Q: The target is an acylphosphatase from Frankiaceae: MPTPPSQSATSATVGGGSAGSVEPIRLTASVFGLVQGVGFRDYVRTKGRRLGLVGSATNRPDGGVDVIAEGPAEGCDALLELLVTGHTPGRTDRVEHAIGPAVGGLAGFVRR

The starting design is an antibody Fv: VH: QITLKESGPTLVKPTQTLTLTCTVSGFSLTSYHVHWIRQPPGKALEWLGVIWHDGSTDYNAAFMSRLTITKDNSKNQVVLTMNNMDPVDTATYYCARTPVFEGHFDYWGQGTLVTVSS VL: DIQMTQSPSSLSASVGDRVTITCKASQDVELFLAWYQQKPGKAPKLLIYDAFARHTGVPDRFSGSGYGTDFTFTISSLQPEDIATYFCQQSLELPYTFGQGTKLEIK

Modelled complex:
Amino acid sequence: MPTPPSQSATSATVGGGSAGSVEPIRLTASVFGLVQGVGFRDYVRTKGRRLGLVGSATNRPDGGVDVIAEGPAEGCDALLELLVTGHTPGRTDRVEHAIGPAVGGLAGFVRR
Amino acid sequence: QITLKESGPTLVKPTQTLTLTCTVSGFSLTSYHVHWIRQPPGKALEWLGVIWHDGSTDYNAAFMSRLTITKDNSKNQVVLTMNNMDPVDTATYYCARTPVFEGHFDYWGQGTLVTVSS
Amino acid sequence: DIQMTQSPSSLSASVGDRVTITCKASQDVELFLAWYQQKPGKAPKLLIYDAFARHTGVPDRFSGSGYGTDFTFTISSLQPEDIATYFCQQSLELPYTFGQGTKLEIK
């Protein structure tokens, strides 16, 4: 195993999030643009897991995607930066977001 | 204006210890990971190891008995020490950084060729 | 360790041609695949990360696609300054590993 004995499984290959004992936060975001049917939700899910986050990416009836993510502040901030800068599949026109305390009750990072 | 620069000897003899210093500018060593990677002439790049932003390390198992990576955050320096050099270790040695949570090398040093010869 | 195998090993093409290079991982690396350009005597330069994402300042003639084990890198219209060796790199697990490279030359 290339990682220390006490590592979490998700942080071993990039070193992030392995030592922090910070209270988790919640990121909520609504992403608008050409973001359905282009691999956007799968990208967010895969990156969210790498960032040590749990949450969801859910298609909206209006063509946008709702993102909920909980975990380390550094991970949520990194995910938000990806969403806002549009370094995601498709075309991002606008992102609405909020940060608050974690609510809990999430398992894994899923797409809906 | 993000830079990394490798410095150290370019010629070492077999069995000697190589010490290379990577001096960084434009970012903090507490906010990024720094890796050492080498490229033997005409061959693929080989990942040697990393010092993570928190100061912990991981090494390629093929080299781990001979490698030590340390850093001084205040001096912006990352140091590679590689013992018992052999002519097969002749390569260009790079330091490169990854963002926290990423495994791609967004900035590289220019590299330094180290020749191991009698 | 995860082995990364590129095809072809070398390639010769004309300015304006579409160029395609493939990279195959010996096991699933999800999207954690990057592409680099390396000119003779120079350090590698990041072009693509997360299989498809273009690094800042990289021209949009460079693109990538794939997931899992099979990845493709494309130059849509080859330019004279694109003479280089191109290689892939996985970052799913340590040690990070690199393809052997594809040397691109212009006719």

How does it sit on the target?

A: Light L31, F32, D50 and F52 cover a target helix bearing Y43, T46, K47 and R50. Heavy E102 and light D50 pair with target K47, and light E30 with target R49. Both chains also touch the target's N-terminal stretch. Numbering is sequential along each chain. All structures and binding effects here are computed, not measured in a laboratory.

Q: Light F32 rests against target T46 and R50. Does light F32E affect predicted binding?

A: It seems to: predicted binding weakens, and no reliable pose emerges. Losing the ring's packing may be the cost. A mutation stays only if its step beats the best design so far, so this one goes.

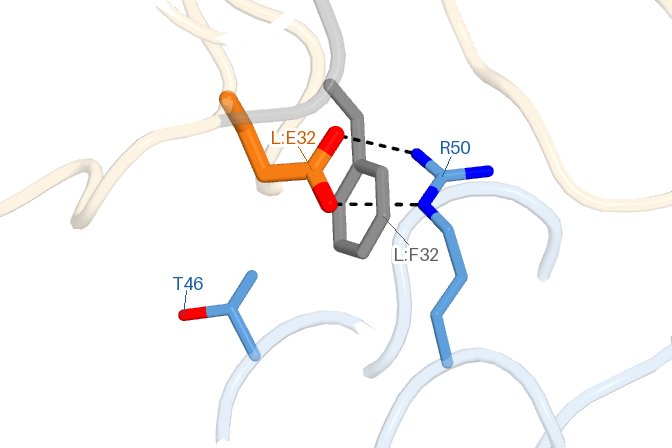
Light F32E beside target T46 and R50, with the old side chain gray, the new one orange and target residues blue. In every panel, a dashed line is a polar contact in that particular model; the discussion ignores those that don't recur across predictions.

Q: Heavy F101 lies against target G16, G17, L51, E74 and G75. What is the expected effect of heavy F101I?

A: It is expected to diminish binding greatly. The pose is uncertain, but branched isoleucine probably cannot cover what the flat ring does.

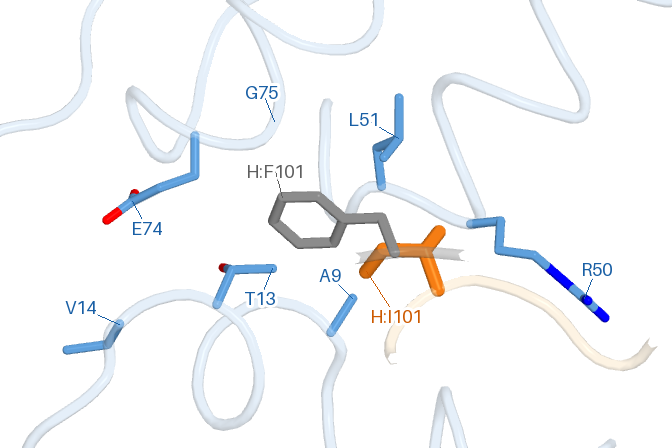
Heavy F101I with target L51, E74 and G75.

Q: Light E93 only grazes target T13. Is light E93Q predicted to bind more tightly?

A: No, predicted binding is weaker. Glutamine finds no steady partner, the pose shifts, and heavy F101 leaves target G16. The lost charge may act indirectly.

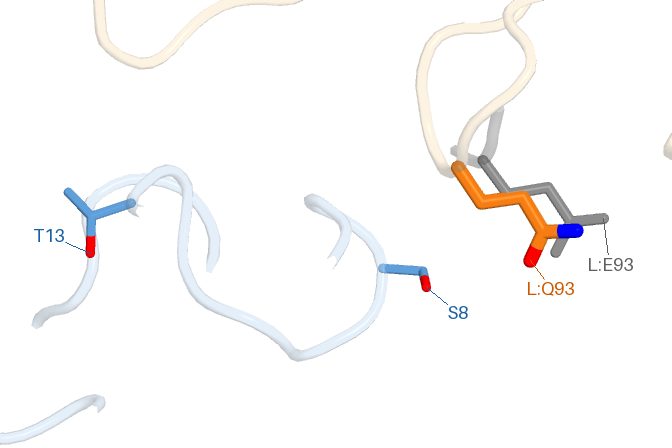
Light E93Q near target S8 and T13.

Q: Heavy E102 and light D50 form salt bridges to target K47, while light D50 and Y96 hydrogen-bond to target Y43 and the T13 backbone, respectively. Would you expect heavy E102K + light D50R + light Y96F to help?

A: No, it is expected to hinder binding severely, with no dependable pose. Two positive charges facing target K47 plausibly repel it, though this step cannot apportion blame.

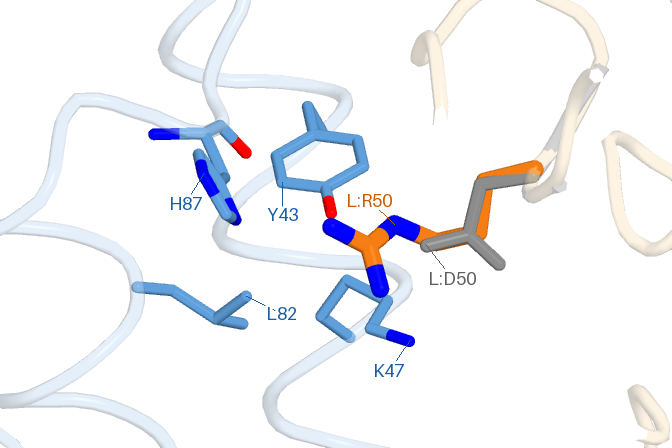
Light D50R, overlaid on the earlier pose, with target Y43 and K47.

Q: Heavy W52 covers target V14 and G15. With heavy W52Y, does predicted binding go down?

A: Yes, it is predicted to drop. Without a trustworthy pose, the cause is unclear.

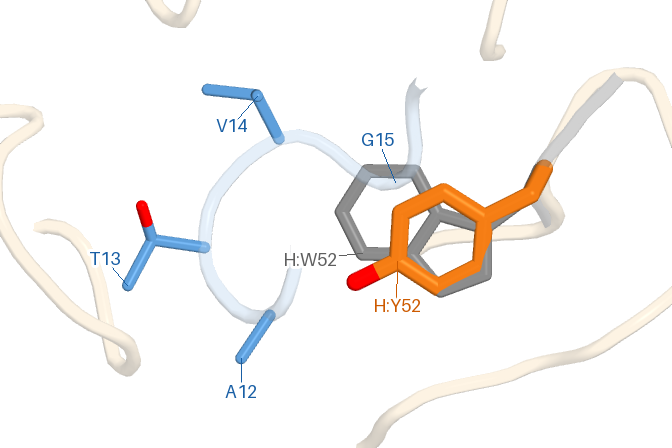
Heavy W52Y, overlaid on the earlier pose, with target V14 and G15.

Q: Heavy E102 pairs with target K47, light F32 covers target T46 and R50, and light Y49 hydrogen-bonds to target H87. Does heavy E102R + light F32P + light Y49N make a difference?

A: Apparently so: modelled binding weakens sharply, and the placement is unresolved. Charge reversal, a proline-constrained loop and a lost hydrogen bond could all contribute.

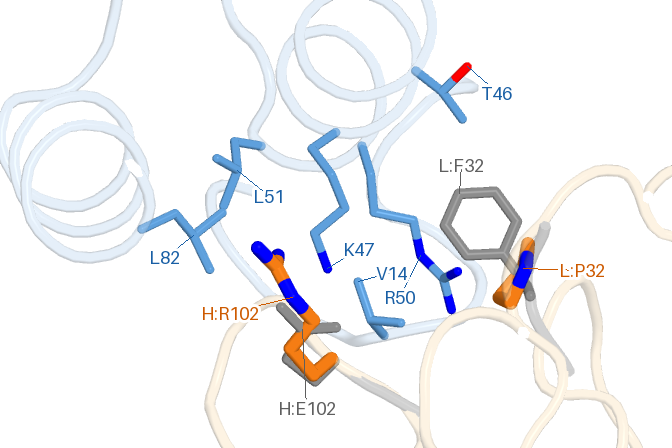
Heavy E102R + light F32P, overlaid on the earlier pose, with target T46, K47 and R50.

Q: Light Y96 hydrogen-bonds to the backbone of target T13. What is expected of light Y96F alone?

A: It is expected to diminish binding. No clear pose results, but phenylalanine lacks only the hydroxyl, suggesting that group matters.

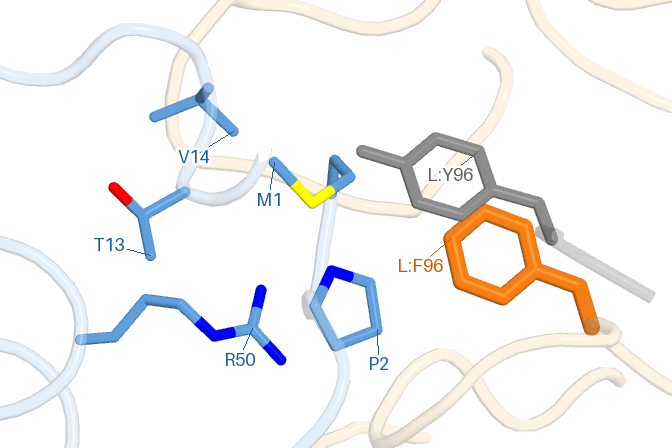
Light Y96F near target T13, V14 and R50.

Q: Heavy H53 brushes target G15, light D50 holds target Y43 and K47, and light E93 skims target T13. Is heavy H53T + light D50L + light E93Y modelled as tighter?

A: No, it is modelled as far weaker, with no settled pose. The lost salt bridge at light 50 is one suspect.

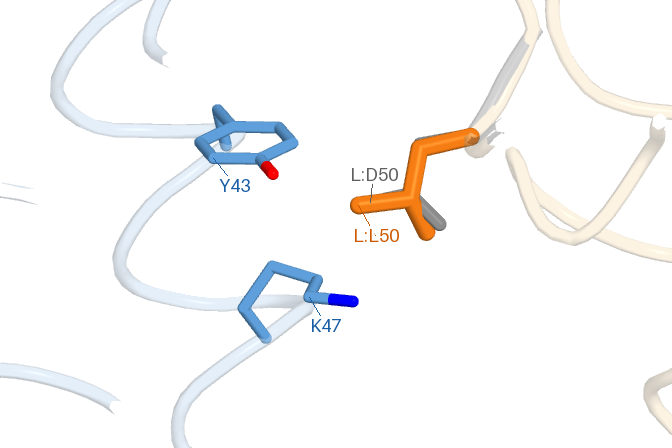
Light D50L, overlaid on the earlier pose, with target Y43 and K47.

Q: Heavy D54 hardly reaches target S18. Would you expect heavy D54Y to help?

A: No, it is predicted to hinder binding badly. The pose is unreliable, and so faint an original contact does not explain the loss.

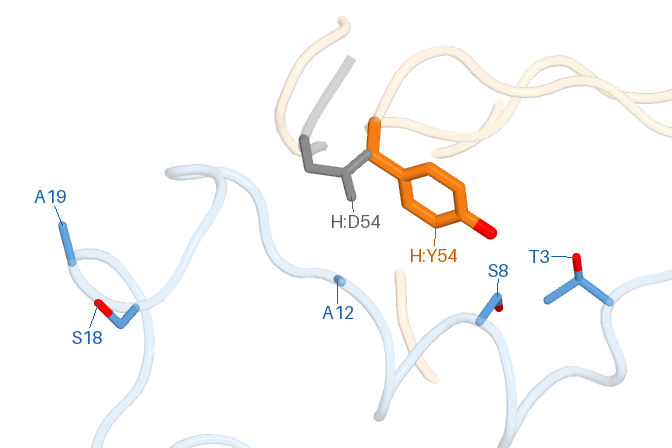
Heavy D54Y near target S18 and A19.

Q: Heavy H33 hydrogen-bonds to the target's V14 backbone, light F52 meets target Y43, T88 and P89, and light E93 grazes target T13. Does heavy H33Y + light F52T + light E93Y lower predicted binding?

A: Yes, predicted binding drops, leaving the pose in doubt. Lost aromatic packing at light 52 may contribute, but the effects cannot be separated.

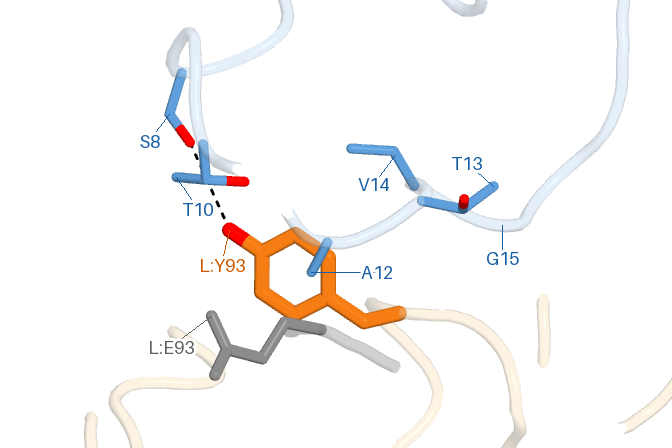
Light E93Y near target A12, T13 and V14.

Q: Light L31 sits against target Y43 and T46. Tell me whether light L31F has an effect.

A: It seems to: predicted binding improves, making this the best design so far. The ring keeps both contacts and adds target D42. That coverage may outweigh what the shifted pose gives up: heavy F101 leaves target G16 and G75, and light Y49 loses its bond to target H87.

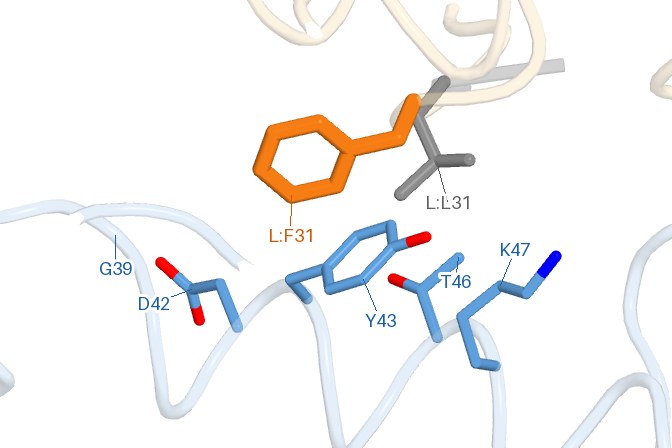
Light L31F with target D42, Y43 and T46.

Q: Light F31 now spans target D42, Y43 and T46. What should I expect from light F31I?

A: Expect diminished binding, so phenylalanine stays. Isoleucine, like leucine, misses target D42, and light F52 loses target T88. Reach seems to matter beyond hydrophobicity.

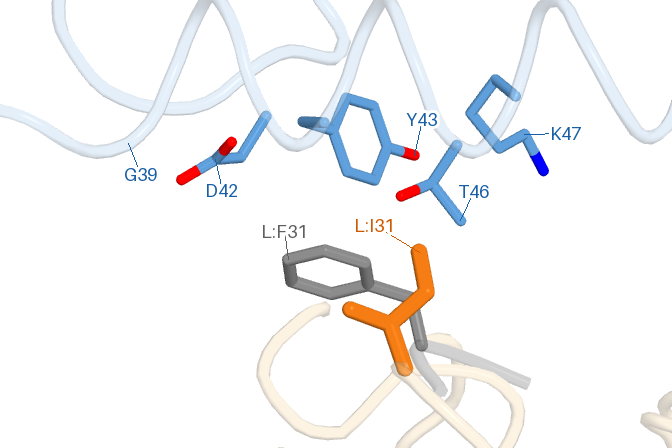
Light F31I with target D42, Y43 and T46.

Q: Light F32 still covers target T46 and R50. Is light F32T predicted to bind more tightly than the best design so far?

A: No, predicted binding is weaker. Threonine only skims both residues, probably because it is too short. The pose shifts, light E30 trades packing for a hydrogen bond to target T46, and light Y67 meets target D42, apparently without compensating.

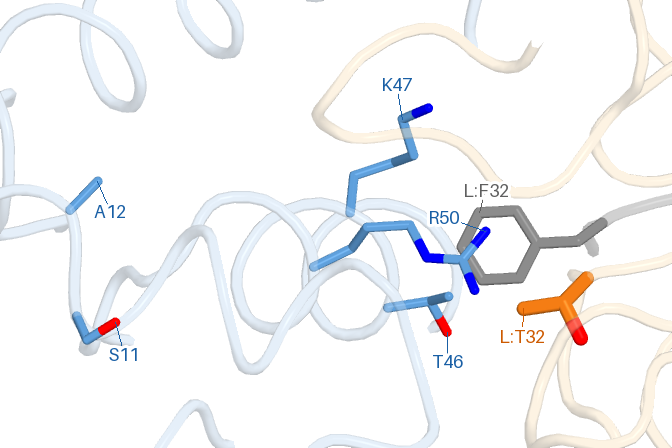
Light F32T with target T46 and R50.

Q: Heavy G103 lightly touches target V14 and R50. Would you expect heavy G103F to help?

A: No, it is expected to hinder binding greatly. No credible pose emerges; the ring may lack room, or the loop may need glycine's flexibility.

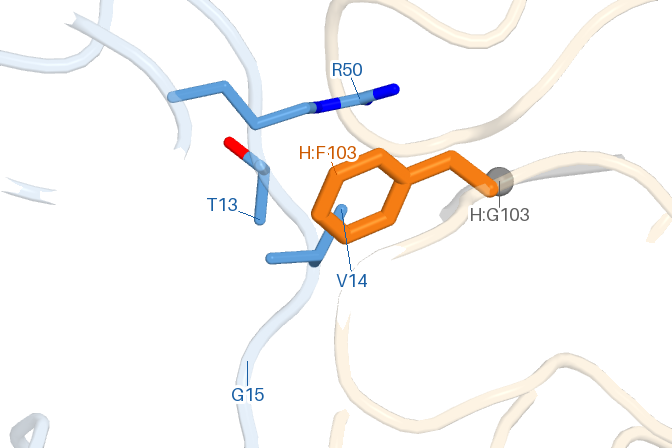
Heavy G103F, overlaid on the earlier pose, with target V14 and R50.

Q: The backbone of light S91 hydrogen-bonds to target R50. With light S91A, does modelled binding fall?

A: Yes, modelled binding drops. The backbone bond survives, but the pose moves and light F31 loses target D42. The serine hydroxyl may help position the loops.

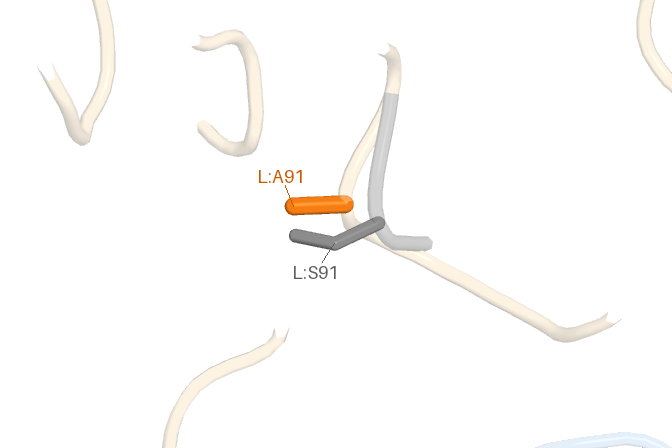
Light S91A, with the old binder overlaid on the new pose and no target residue near enough to draw.

Q: Light D50 hydrogen-bonds to target Y43 and pairs with target K47. Does light D50L matter on its own?

A: It appears to: predicted binding weakens drastically, with no reliable pose. Leucine can make neither polar interaction, which likely explains it.

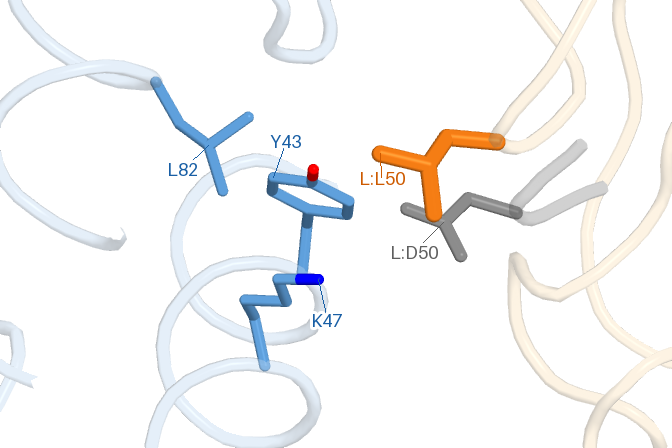
Light D50L with target Y43, K47 and L82.

Q: Light F32 contacts target T46 and R50, while light A53 and H55 have no steady partners. What is the expected effect of light F32E + A53R + H55Y?

A: It is expected to enhance binding, and all three carry forward. Light E32 rests on target T46 and forms a salt bridge to target R50. Light R53 hydrogen-bonds to target Y43 and H87, while light Y55 makes no steady contact. As the pose shifts, light F31 reaches target P89, and heavy E102 and light E30 gain hydrogen bonds to target R50 and T46, respectively. Since light F32E alone hurts the starting design, glutamate probably depends on its changed surroundings, and no single mutation can take the credit.

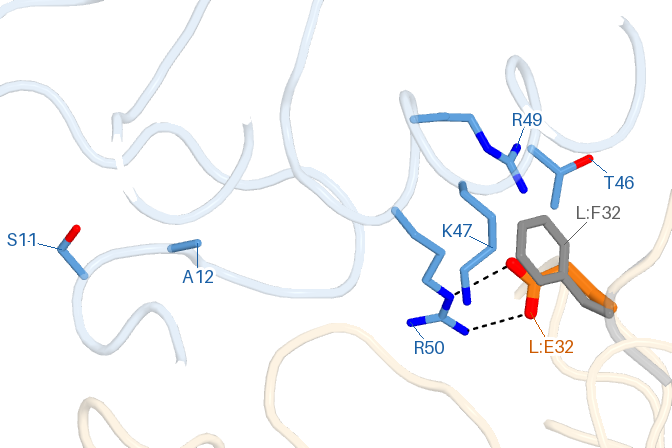
Light F32E with target T46, R49 and R50.

Q: Heavy W52 by now has no steady target contact. Is heavy W52K predicted to bind more tightly?

A: Yes, predicted binding is tighter, and the mutation stays. Lysine has no steady partner either, but the pose shifts and heavy F101 gains contact with target E74. The contacts do not explain why lysine helps here when tyrosine hurts the starting design.

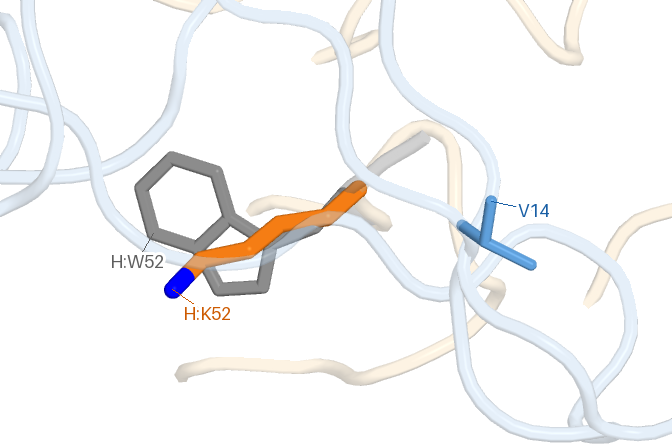
Heavy W52K near target V14.

Q: Which design is best overall?

A: The one with heavy W52K and light L31F + F32E + A53R + H55Y. It has a confidently modelled interface and is predicted to bind far better than the start.

Its sequence: VH: QITLKESGPTLVKPTQTLTLTCTVSGFSLTSYHVHWIRQPPGKALEWLGVIKHDGSTDYNAAFMSRLTITKDNSKNQVVLTMNNMDPVDTATYYCARTPVFEGHFDYWGQGTLVTVSS VL: DIQMTQSPSSLSASVGDRVTITCKASQDVEFELAWYQQKPGKAPKLLIYDAFRRYTGVPDRFSGSGYGTDFTFTISSLQPEDIATYFCQQSLELPYTFGQGTKLEIK

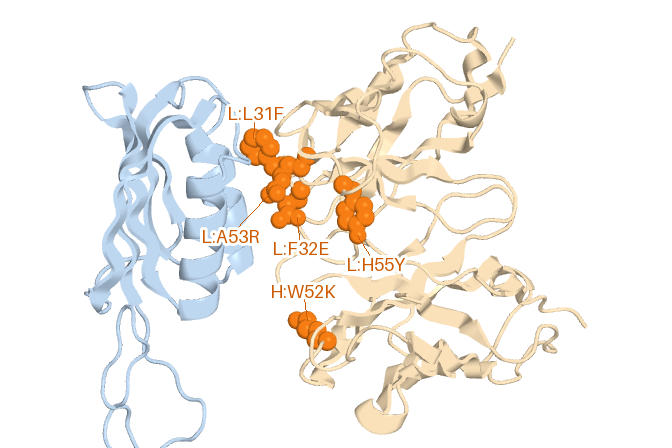
The whole final complex, target pale blue and binder pale orange, with side chains changed from the start as orange spheres.

Q: What does this target want from a binder?

A: The predictions favor acidic side chains facing its basic helix: light D50 and heavy E102 at target K47, light E30 at target R49, and, in the company of light F31, R53 and Y55, light E32 at target R50.

They favor aromatic rings around those charges: light F31 across target D42, Y43, T46 and P89, light F52 on target Y43, T88 and P89, and heavy F101 on target L51 and E74. Hydrogen bonds complete the interface, from light R53 to target Y43 and H87, light Y67 to target R45, and light Y96 and the light S91 backbone to target R50.

They disfavor removing or reversing the charges facing target K47, swapping rings for smaller branched side chains, and putting large rings at heavy 54 or 103. Even conservative mutations at light S91, E93 and Y96 carry a predicted cost, so a residue with little contact is not necessarily free to change.